User: What surface does the binder cover on this target, a probable bacterial nicotinate-nucleotide adenylyltransferase? The binder is a 69-residue minibinder.

Target: MNKLPIGIFGGTFDPIHLGHIHLATTIYKSCNLQKILLIPCYQSPLRTPPIASAQDRFNMVQLAIKNLPHLDVDNYEIKHHTISYTNDTLEYLRQKNPSTPLALIMGIDAFNKFDEWHKWQRILELAHLIIANRPNHWQTTNEKIIKILAERQVFTPKQLQEKPAGLIYCIDINPLPIAATEIRTLIKQQKDASLLLAKDVWQYINDNKLYTNQ

Starting binder: MKKKLKLTLEPVKDASEPDPEFTKIVEKLKKFLEENNDKDLVEMVRDNLQSVLEKKGDDKKYTIKVEEI

Backbone model:
């Protein structure tokens, strides 16, 4: 009857770093998820283009998670070589998982603009939302977002197991103070960023000379 | 009640000064861990730091301690 949800964690991962791993692992444990599926984007409609190629970013995610059985990676978005819309990814995942709860993970800043997302209403038919934010930093000024949250919010993660989509769970998480831009800057300056990354990701970056000139 | 944990990087005898950038990153992570006392997070950072030291050959120069406070 109840199934553990699959968490969906989209991102550029340019590169994936320990902050991403910490966030994913914390949500996996706190929300009692089956696993978290990391989905590197090809090109986000709302962001500047990535520095590393889609294939390099996918390879780095694979390396970062290879010994972490609670994490997995899917190449759906990168193999389509088009702008990545979350709705399309969720349609694909729902076809593969007709009845399993799916839980799309996002931060509060993204959620505050969720009503601007491509087919956002359909997204809620395909998945739950898990909204992460720092303690005492919950703020929303968009009346539509406030109404969406009021209609759908649940207060225990077990409730996400009871239906395949449409609920919203909010979780307090302080992220590790690691940013991909910090890592890219260190590498451009020929400085050691290894402590901020999984060891095999650092090796991959060096072997492929990523981020050294851009 | 959860016990508070502190991560410390201590030089072993005659260790040379670490790279300044590495030291800066370690201190940033230590400060964050003190403010966000989560055992799983402390262990993750400790394990990664240990792995980095071993790969650099610095595991003989520094000892990582996790202490209850």
């Amino acid at each position: 009857m109840n199934k553990l949800p699959i968490g969906i964690f989209g991102g550029t991962f340019d590169p994936i770093h320990l902050g991403h791993i910490h966030l994913a692992t914390t949500i996996y444990k706190s929300c009692n998820l089956q696993k978290i599926l990391l989905i590197p984007c090809y090109q986000s409609p709302l962001r500047t283009p990535p520095i590393a190629s889609a294939q390099d970013r996918f390879n780095m995610v694979q390396l970062a998670i290879k010994n972490l059985p609670h994490l997995d990676v899917d190449n759906y978005e990168i193999k389509h070589h088009t702008i990545s819309y979350t709705n399309d990814t969720l349609e694909y995942l729902r076809q593969k998982n007709p009845s399993t709860p799916l839980a799309l993970i996002m931060g509060i800043d993204a959620f505050n603009k969720f009503d601007e997302w491509h087919k956002w209403q359909r997204i809620l038919e395909l998945a739950h939302l898990i909204i992460a934010n720092r303690p005492n930093h919950w703020q929303t000024t968009n009346e539509k977002i406030i109404k969406i949250l009021a209609e759908r919010q649940v207060f225990t993660p077990k409730q996400l197991q009871e239906k395949p989509a449409g609920l919203i769970y909010c979780i307090d998480i302080n992220p590790l103070p690691i940013a991909a831009t910090e890592i890219r800057t260190l590498i451009k300056q020929q400085k050691d960023a290894s402590l901020l990354l999984a060891k095999d990701v650092w090796q991959y970056i060096n072997d492929n000379k990523l981020y050294t000139n851009q | 009640m959860k016990k508070k944990l502190k991560l410390t990087l201590e030089p072993v005898k005659d260790a040379s000064e670490p790279d300044p950038e590495f030291t800066k990153i370690v201190e940033k992570l230590k400060k964050f861990l003190e403010e966000n006392n989560d055992k799983d997070l402390v262990e993750m950072v400790r394990d990664n730091l240990q792995s980095v030291l071993e790969k650099k050959g610095d595991d003989k120069k520094y000892t990582i301690k996790v202490e209850e406070i």

Advisor: Its two helices cover a largely hydrophobic patch running from the target's H22, across the N174 to I178 loop, to L195 and L196, with charged residues around the rim. All structures and binding outcomes here are computed predictions, with no measured affinities behind them.

User: In the first trial, would K28N+F32L+S51G+K55R bind better or worse than its parent, the starting design?

Advisor: Far worse, by prediction, and no reliable pose emerges. In the parent, binder K28 pairs with target E182 and hydrogen-bonds to P177's backbone, while binder F32 lies along target N174 to P177. Shorter side chains may forfeit that support, though no edit is tested alone.

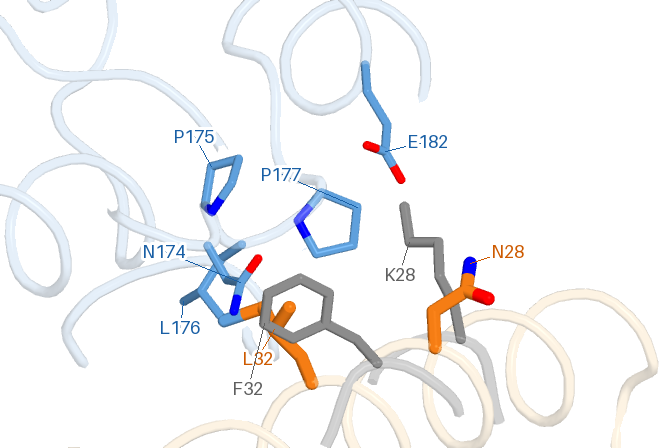
F32L and K28N near target N174 to P177 and E182, with old side chains gray, new ones orange and target residues blue. Dashes in these pictures mark polar contacts in a single prediction; only those that persist from model to model count as bonds in the text.

User: Does T8S+K24R+D58L improve binding?

Advisor: Yes, predicted binding goes up, so this becomes the parent. On the first helix, R24 forms a salt bridge with target E182 that lysine lacked, a plausible contribution. Binder positions 8 and 58 make no lasting target contact.

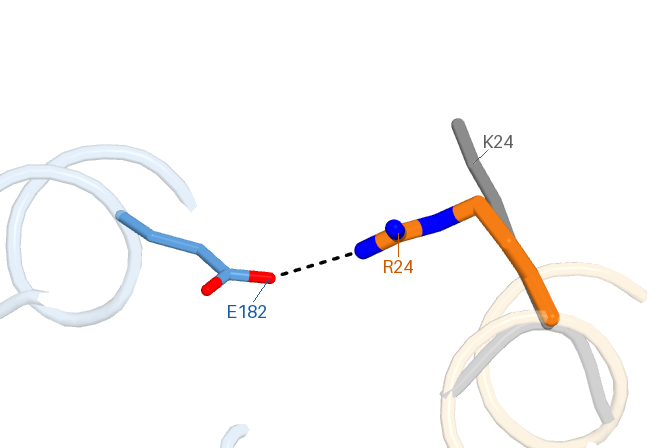
K24R beside target E182.

User: Does S16P+F22M+L29F hold on more tightly?

Advisor: Seemingly yes, in the prediction, and all three edits carry forward. Binder L29 only grazed the target, whereas F29 settles against target L176, I178 and L196, perhaps filling that greasy surface better. Binder M22 keeps the contact with target L195, and P16 stays off the interface.

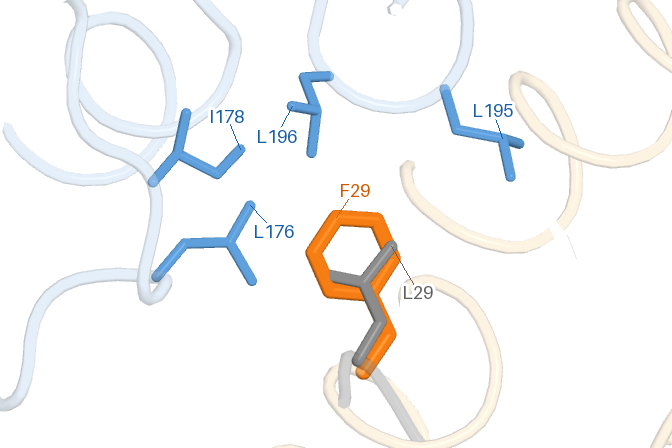
L29F among target L176, I178, L195 and L196.

User: What would you expect from F29L+D40E+K55D?

Advisor: Expect roughly unchanged binding, so the parent stays. Binder position 29 loses most of its packing, E40 keeps the salt bridge to target K29, and D55 trades a hydrogen bond with target Q203 for a salt bridge with K199. Gains and losses may cancel.

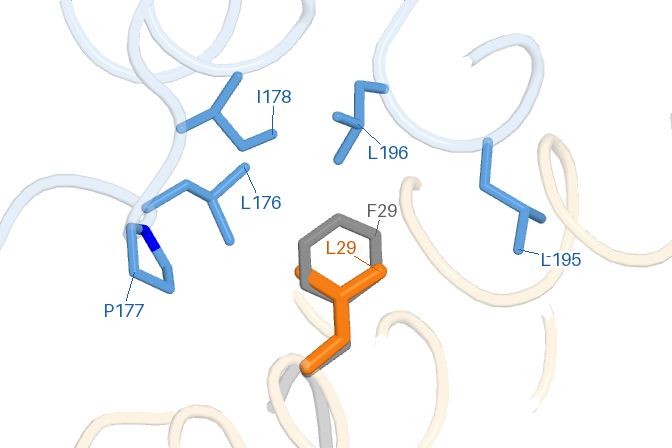
F29L near target L176 to I178, L195 and L196.

User: Should I25A+L41I+S51V count as a gain of binding?

Advisor: No, it is predicted to lose heavily, with no dependable pose. Binder I25 rested on target L195 and L196, which alanine may be too short to reach. Isoleucine at 41, facing target H22, and valine at 51 also branch close to the backbone, which could strain the second helix.

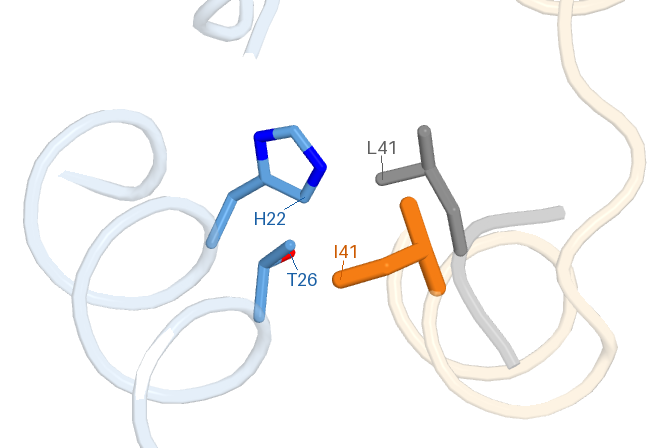
L41I near target H22 and T26, overlaid on the parent's pose.

User: Would I25L+F32Y+L41A+L49G bind better or worse than the parent?

Advisor: Worse, as modelled. Binder L25 and Y32 keep their predecessors' packing, and Y32 adds a hydrogen bond to target N174's backbone. But binder A41 and G49 now only skim target H22 and L195, respectively, so the loss may lie with those smaller residues.

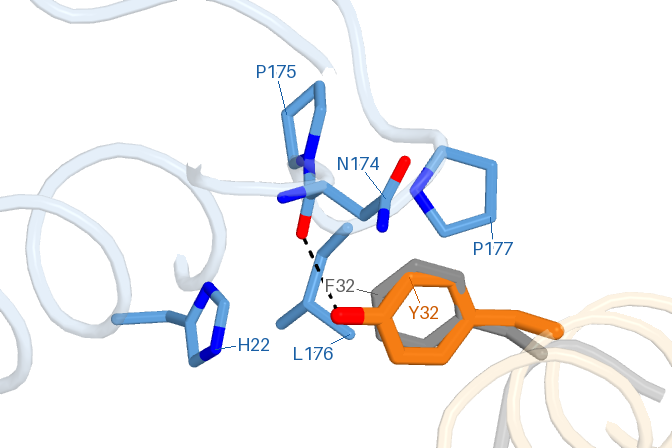
F32Y beside target H22 and N174 to P177.

User: Does F32I+L41K+V52F improve binding?

Advisor: No, predicted binding falls sharply, and the pose is uncertain. The binder gives up its flat ring against the target's N174 to P177 stretch, puts a charge where leucine met target H22, and adds bulk where valine met S194 and L195. Any of these could be responsible.

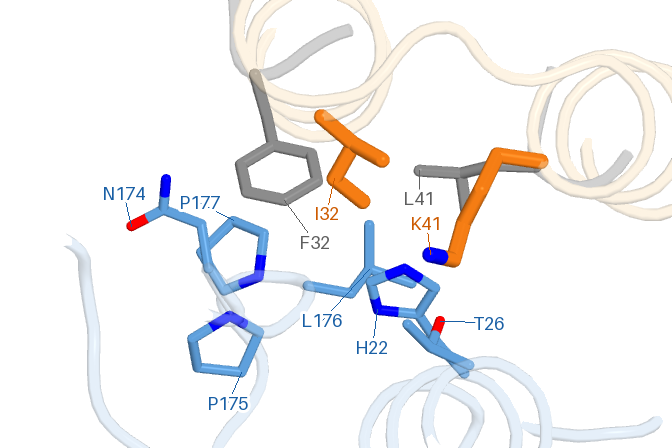
F32I and L41K near target H22, T26 and N174 to P177, overlaid on the parent's pose.

User: Does E21Q+L41F+L49Q+S51A grip more tightly?

Advisor: Seemingly not; its modelled grip loosens greatly. Binder Q21 keeps its contacts, F41 shifts from target H22 to L176, and A51 meets target K199. Polar Q49 leaves target L195, as does the binder's unedited V52, suggesting that the second helix needs nonpolar contact there.

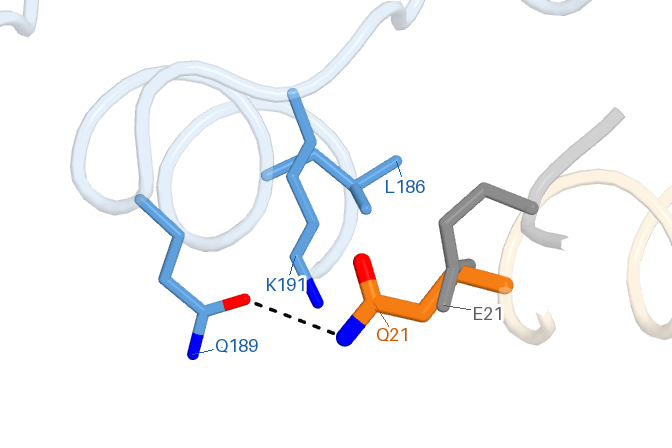
E21Q near target L186, Q189 and K191.

User: What would you expect from E21L+K28M+L49I+Y62W?

Advisor: Expect stronger binding, probably, making this the parent. Binder M28 gives up lysine's salt bridge and hydrogen bond but lies against target L176, P177 and I178, which suit a nonpolar chain. Binder L21 keeps target L186 while leaving K191, I49 stays on L195, and W62 is off the interface. Better hydrophobic coverage is a plausible explanation.

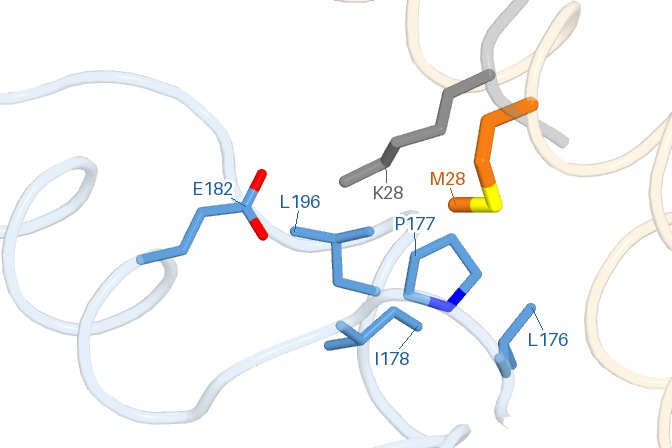
K28M beside target L176 to I178, E182 and L196.

User: Should M1G+D40I+K61Y count as a gain?

Advisor: Yes, it gains predicted binding and replaces the parent. Binder D40 had come to lie against target L68, and I40 keeps that contact with a better-matched, nonpolar side chain. Binder M44 also picks up target A198. G1 and Y61 make no lasting contact, but indirect effects remain possible.

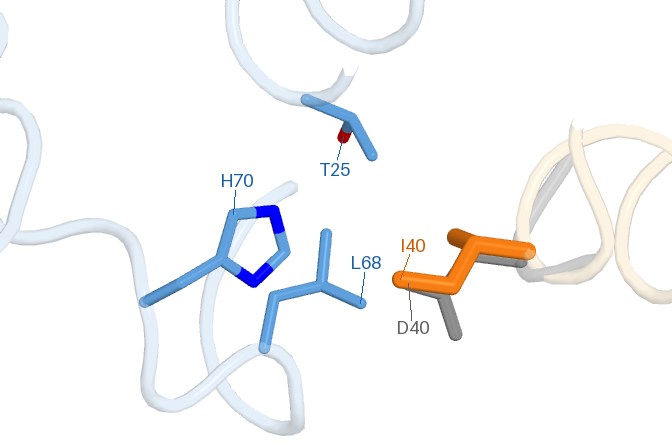
D40I near target T25, L68 and H70.

User: Would M28F+I40L+M44Y+V52I bind better or worse?

Advisor: Far worse, by prediction, with no trustworthy pose. The parent's flexible M44 fits against target L18, I21 and A198, and its M28 against P177. Rigid rings may fit poorly there, though the subtler edits facing target L68 and L195 could also matter.

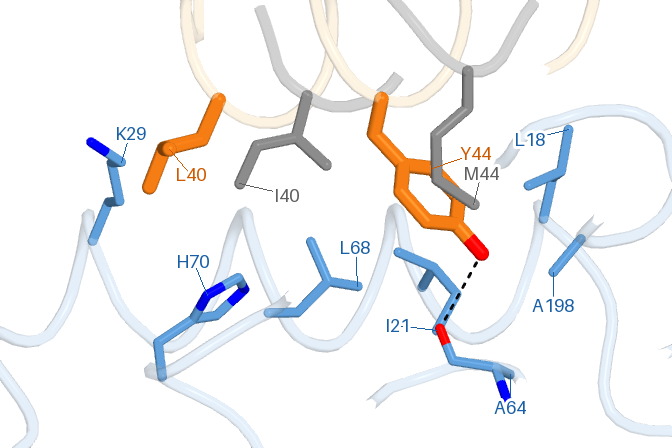
M44Y and I40L near target L18, I21, L68 and A198.

User: Does I25Y+F29M+F32V improve binding?

Advisor: No, computed binding drops steeply. Binder Y25 keeps target L195 and L196 and adds a hydrogen bond to E182. However, M29 loses target L18, I178 and L196, and V32 loses N174 and P175. The lost aromatic packing probably outweighs the new bond.

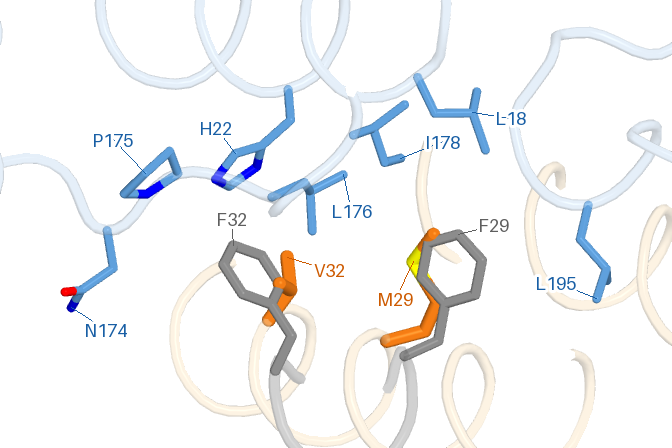
F29M and F32V near target L18, H22, N174 to L176 and I178.

User: Does D14G+S51T+V52A hold on more tightly?

Advisor: Seemingly not; its predicted grip stays similar, and the parent stands. Binder T51 hydrogen-bonds to target K199 as serine did, and G14 is off the interface. A52 and the unedited I49 both pull back from target L195, apparently at little cost.

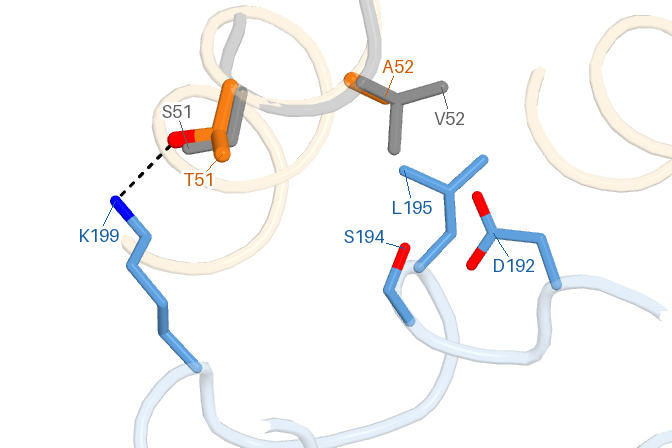
V52A and S51T near target D192, S194, L195 and K199.

User: What would you expect from V12L+S51T+V52A?

Advisor: Expect about the same binding, so nothing carries forward. Binder position 12 sits in a loop without lasting target contact. The bond to target K199 again survives while packing on L195 thins, suggesting that the shared pair of edits is tolerated.

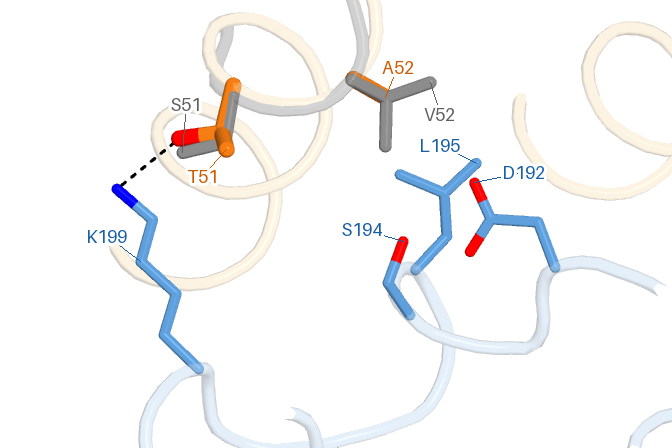
V52A and S51T beside target D192, S194, L195 and K199.

User: Should F29D+L41F+N48E+K55E count as a gain?

Advisor: No, the predicted loss is large, and no convincing pose remains. Binder D29 puts a charge where phenylalanine met target L18, L176, I178 and L196. Binder N48 hydrogen-bonded to the backbone of target S194 and L197, and glutamate cannot donate such bonds as an amide can. F41, bulkier beside target H22, and E55, near acidic D192, may add to the damage.

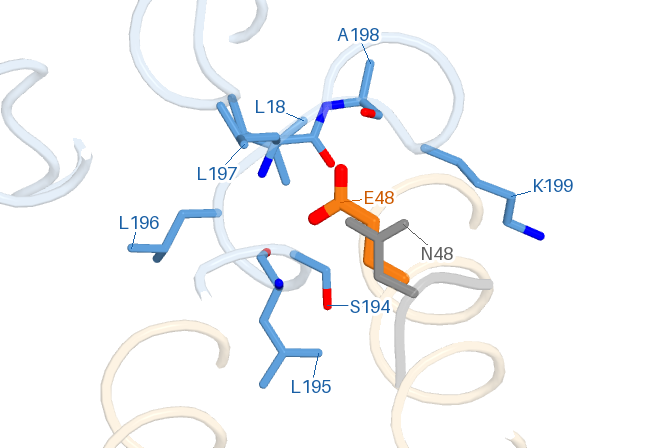
N48E near target L18 and S194 to K199, overlaid on the parent's pose.

User: Would V26Y+F32L+S51Q bind better or worse?

Advisor: Much worse, as modelled. Binder L32 keeps target H22 but loses N174 to L176, Q51 loses the hydrogen bond to K199, and Y26 finds no steady partner. The binder's F29 also slips off target I178 and L196, so the first helix may be seated less well.

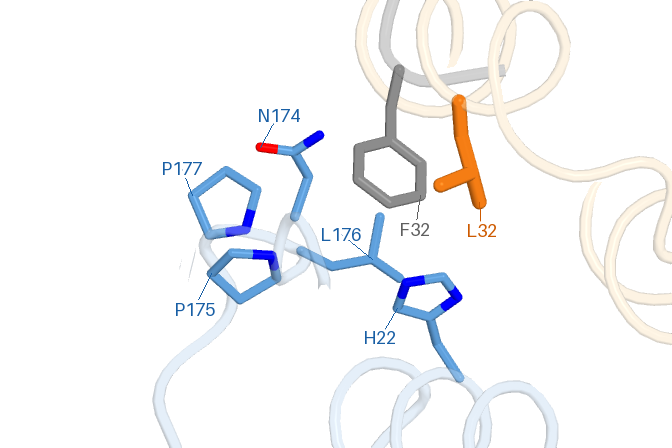
F32L near target H22 and N174 to P177.

User: Which design is best overall, and what does this target want?

Advisor: The parent established by M1G+D40I+K61Y, predicted to bind far better than the start, with a confidently modelled interface.

Final binder: GKKKLKLSLEPVKDAPEPDPLMTRIVEMFKKFLEENNDKILVEMVRDNIQSVLEKKGLDKYWTIKVEEI

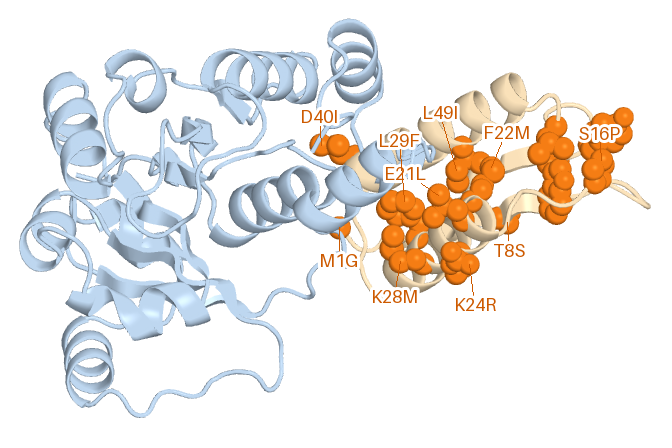
The final complex, with the target pale blue, the binder pale orange and side chains that differ from the start as orange spheres.

The predictions favor broad hydrophobic coverage. On the binder's first helix, I25 covers target L195 and L196, F29 spans L18, L176, I178 and L196, and F32 lies along H22 and N174 to L176. Nonpolar L21, M22 and M28 flank them. On the second helix, the binder's I40 meets target L68, L41 meets L18, H22 and L176, and flexible M44 meets L18, I21 and A198.

Polar binder residues suit specific partners: D38 for target H22, the N48 amide for exposed backbone, and serine or threonine at 51 for K199. Binder positions 49 and 52 appear to prefer modest nonpolar side chains beside target L195, with alanine tolerated at 52.

The predictions argue against charges in the hydrophobic center, smaller residues at binder positions 25, 32 and 41, and rings at 41, 44 or 52. Because the edits come in groups, each of these preferences remains an inference.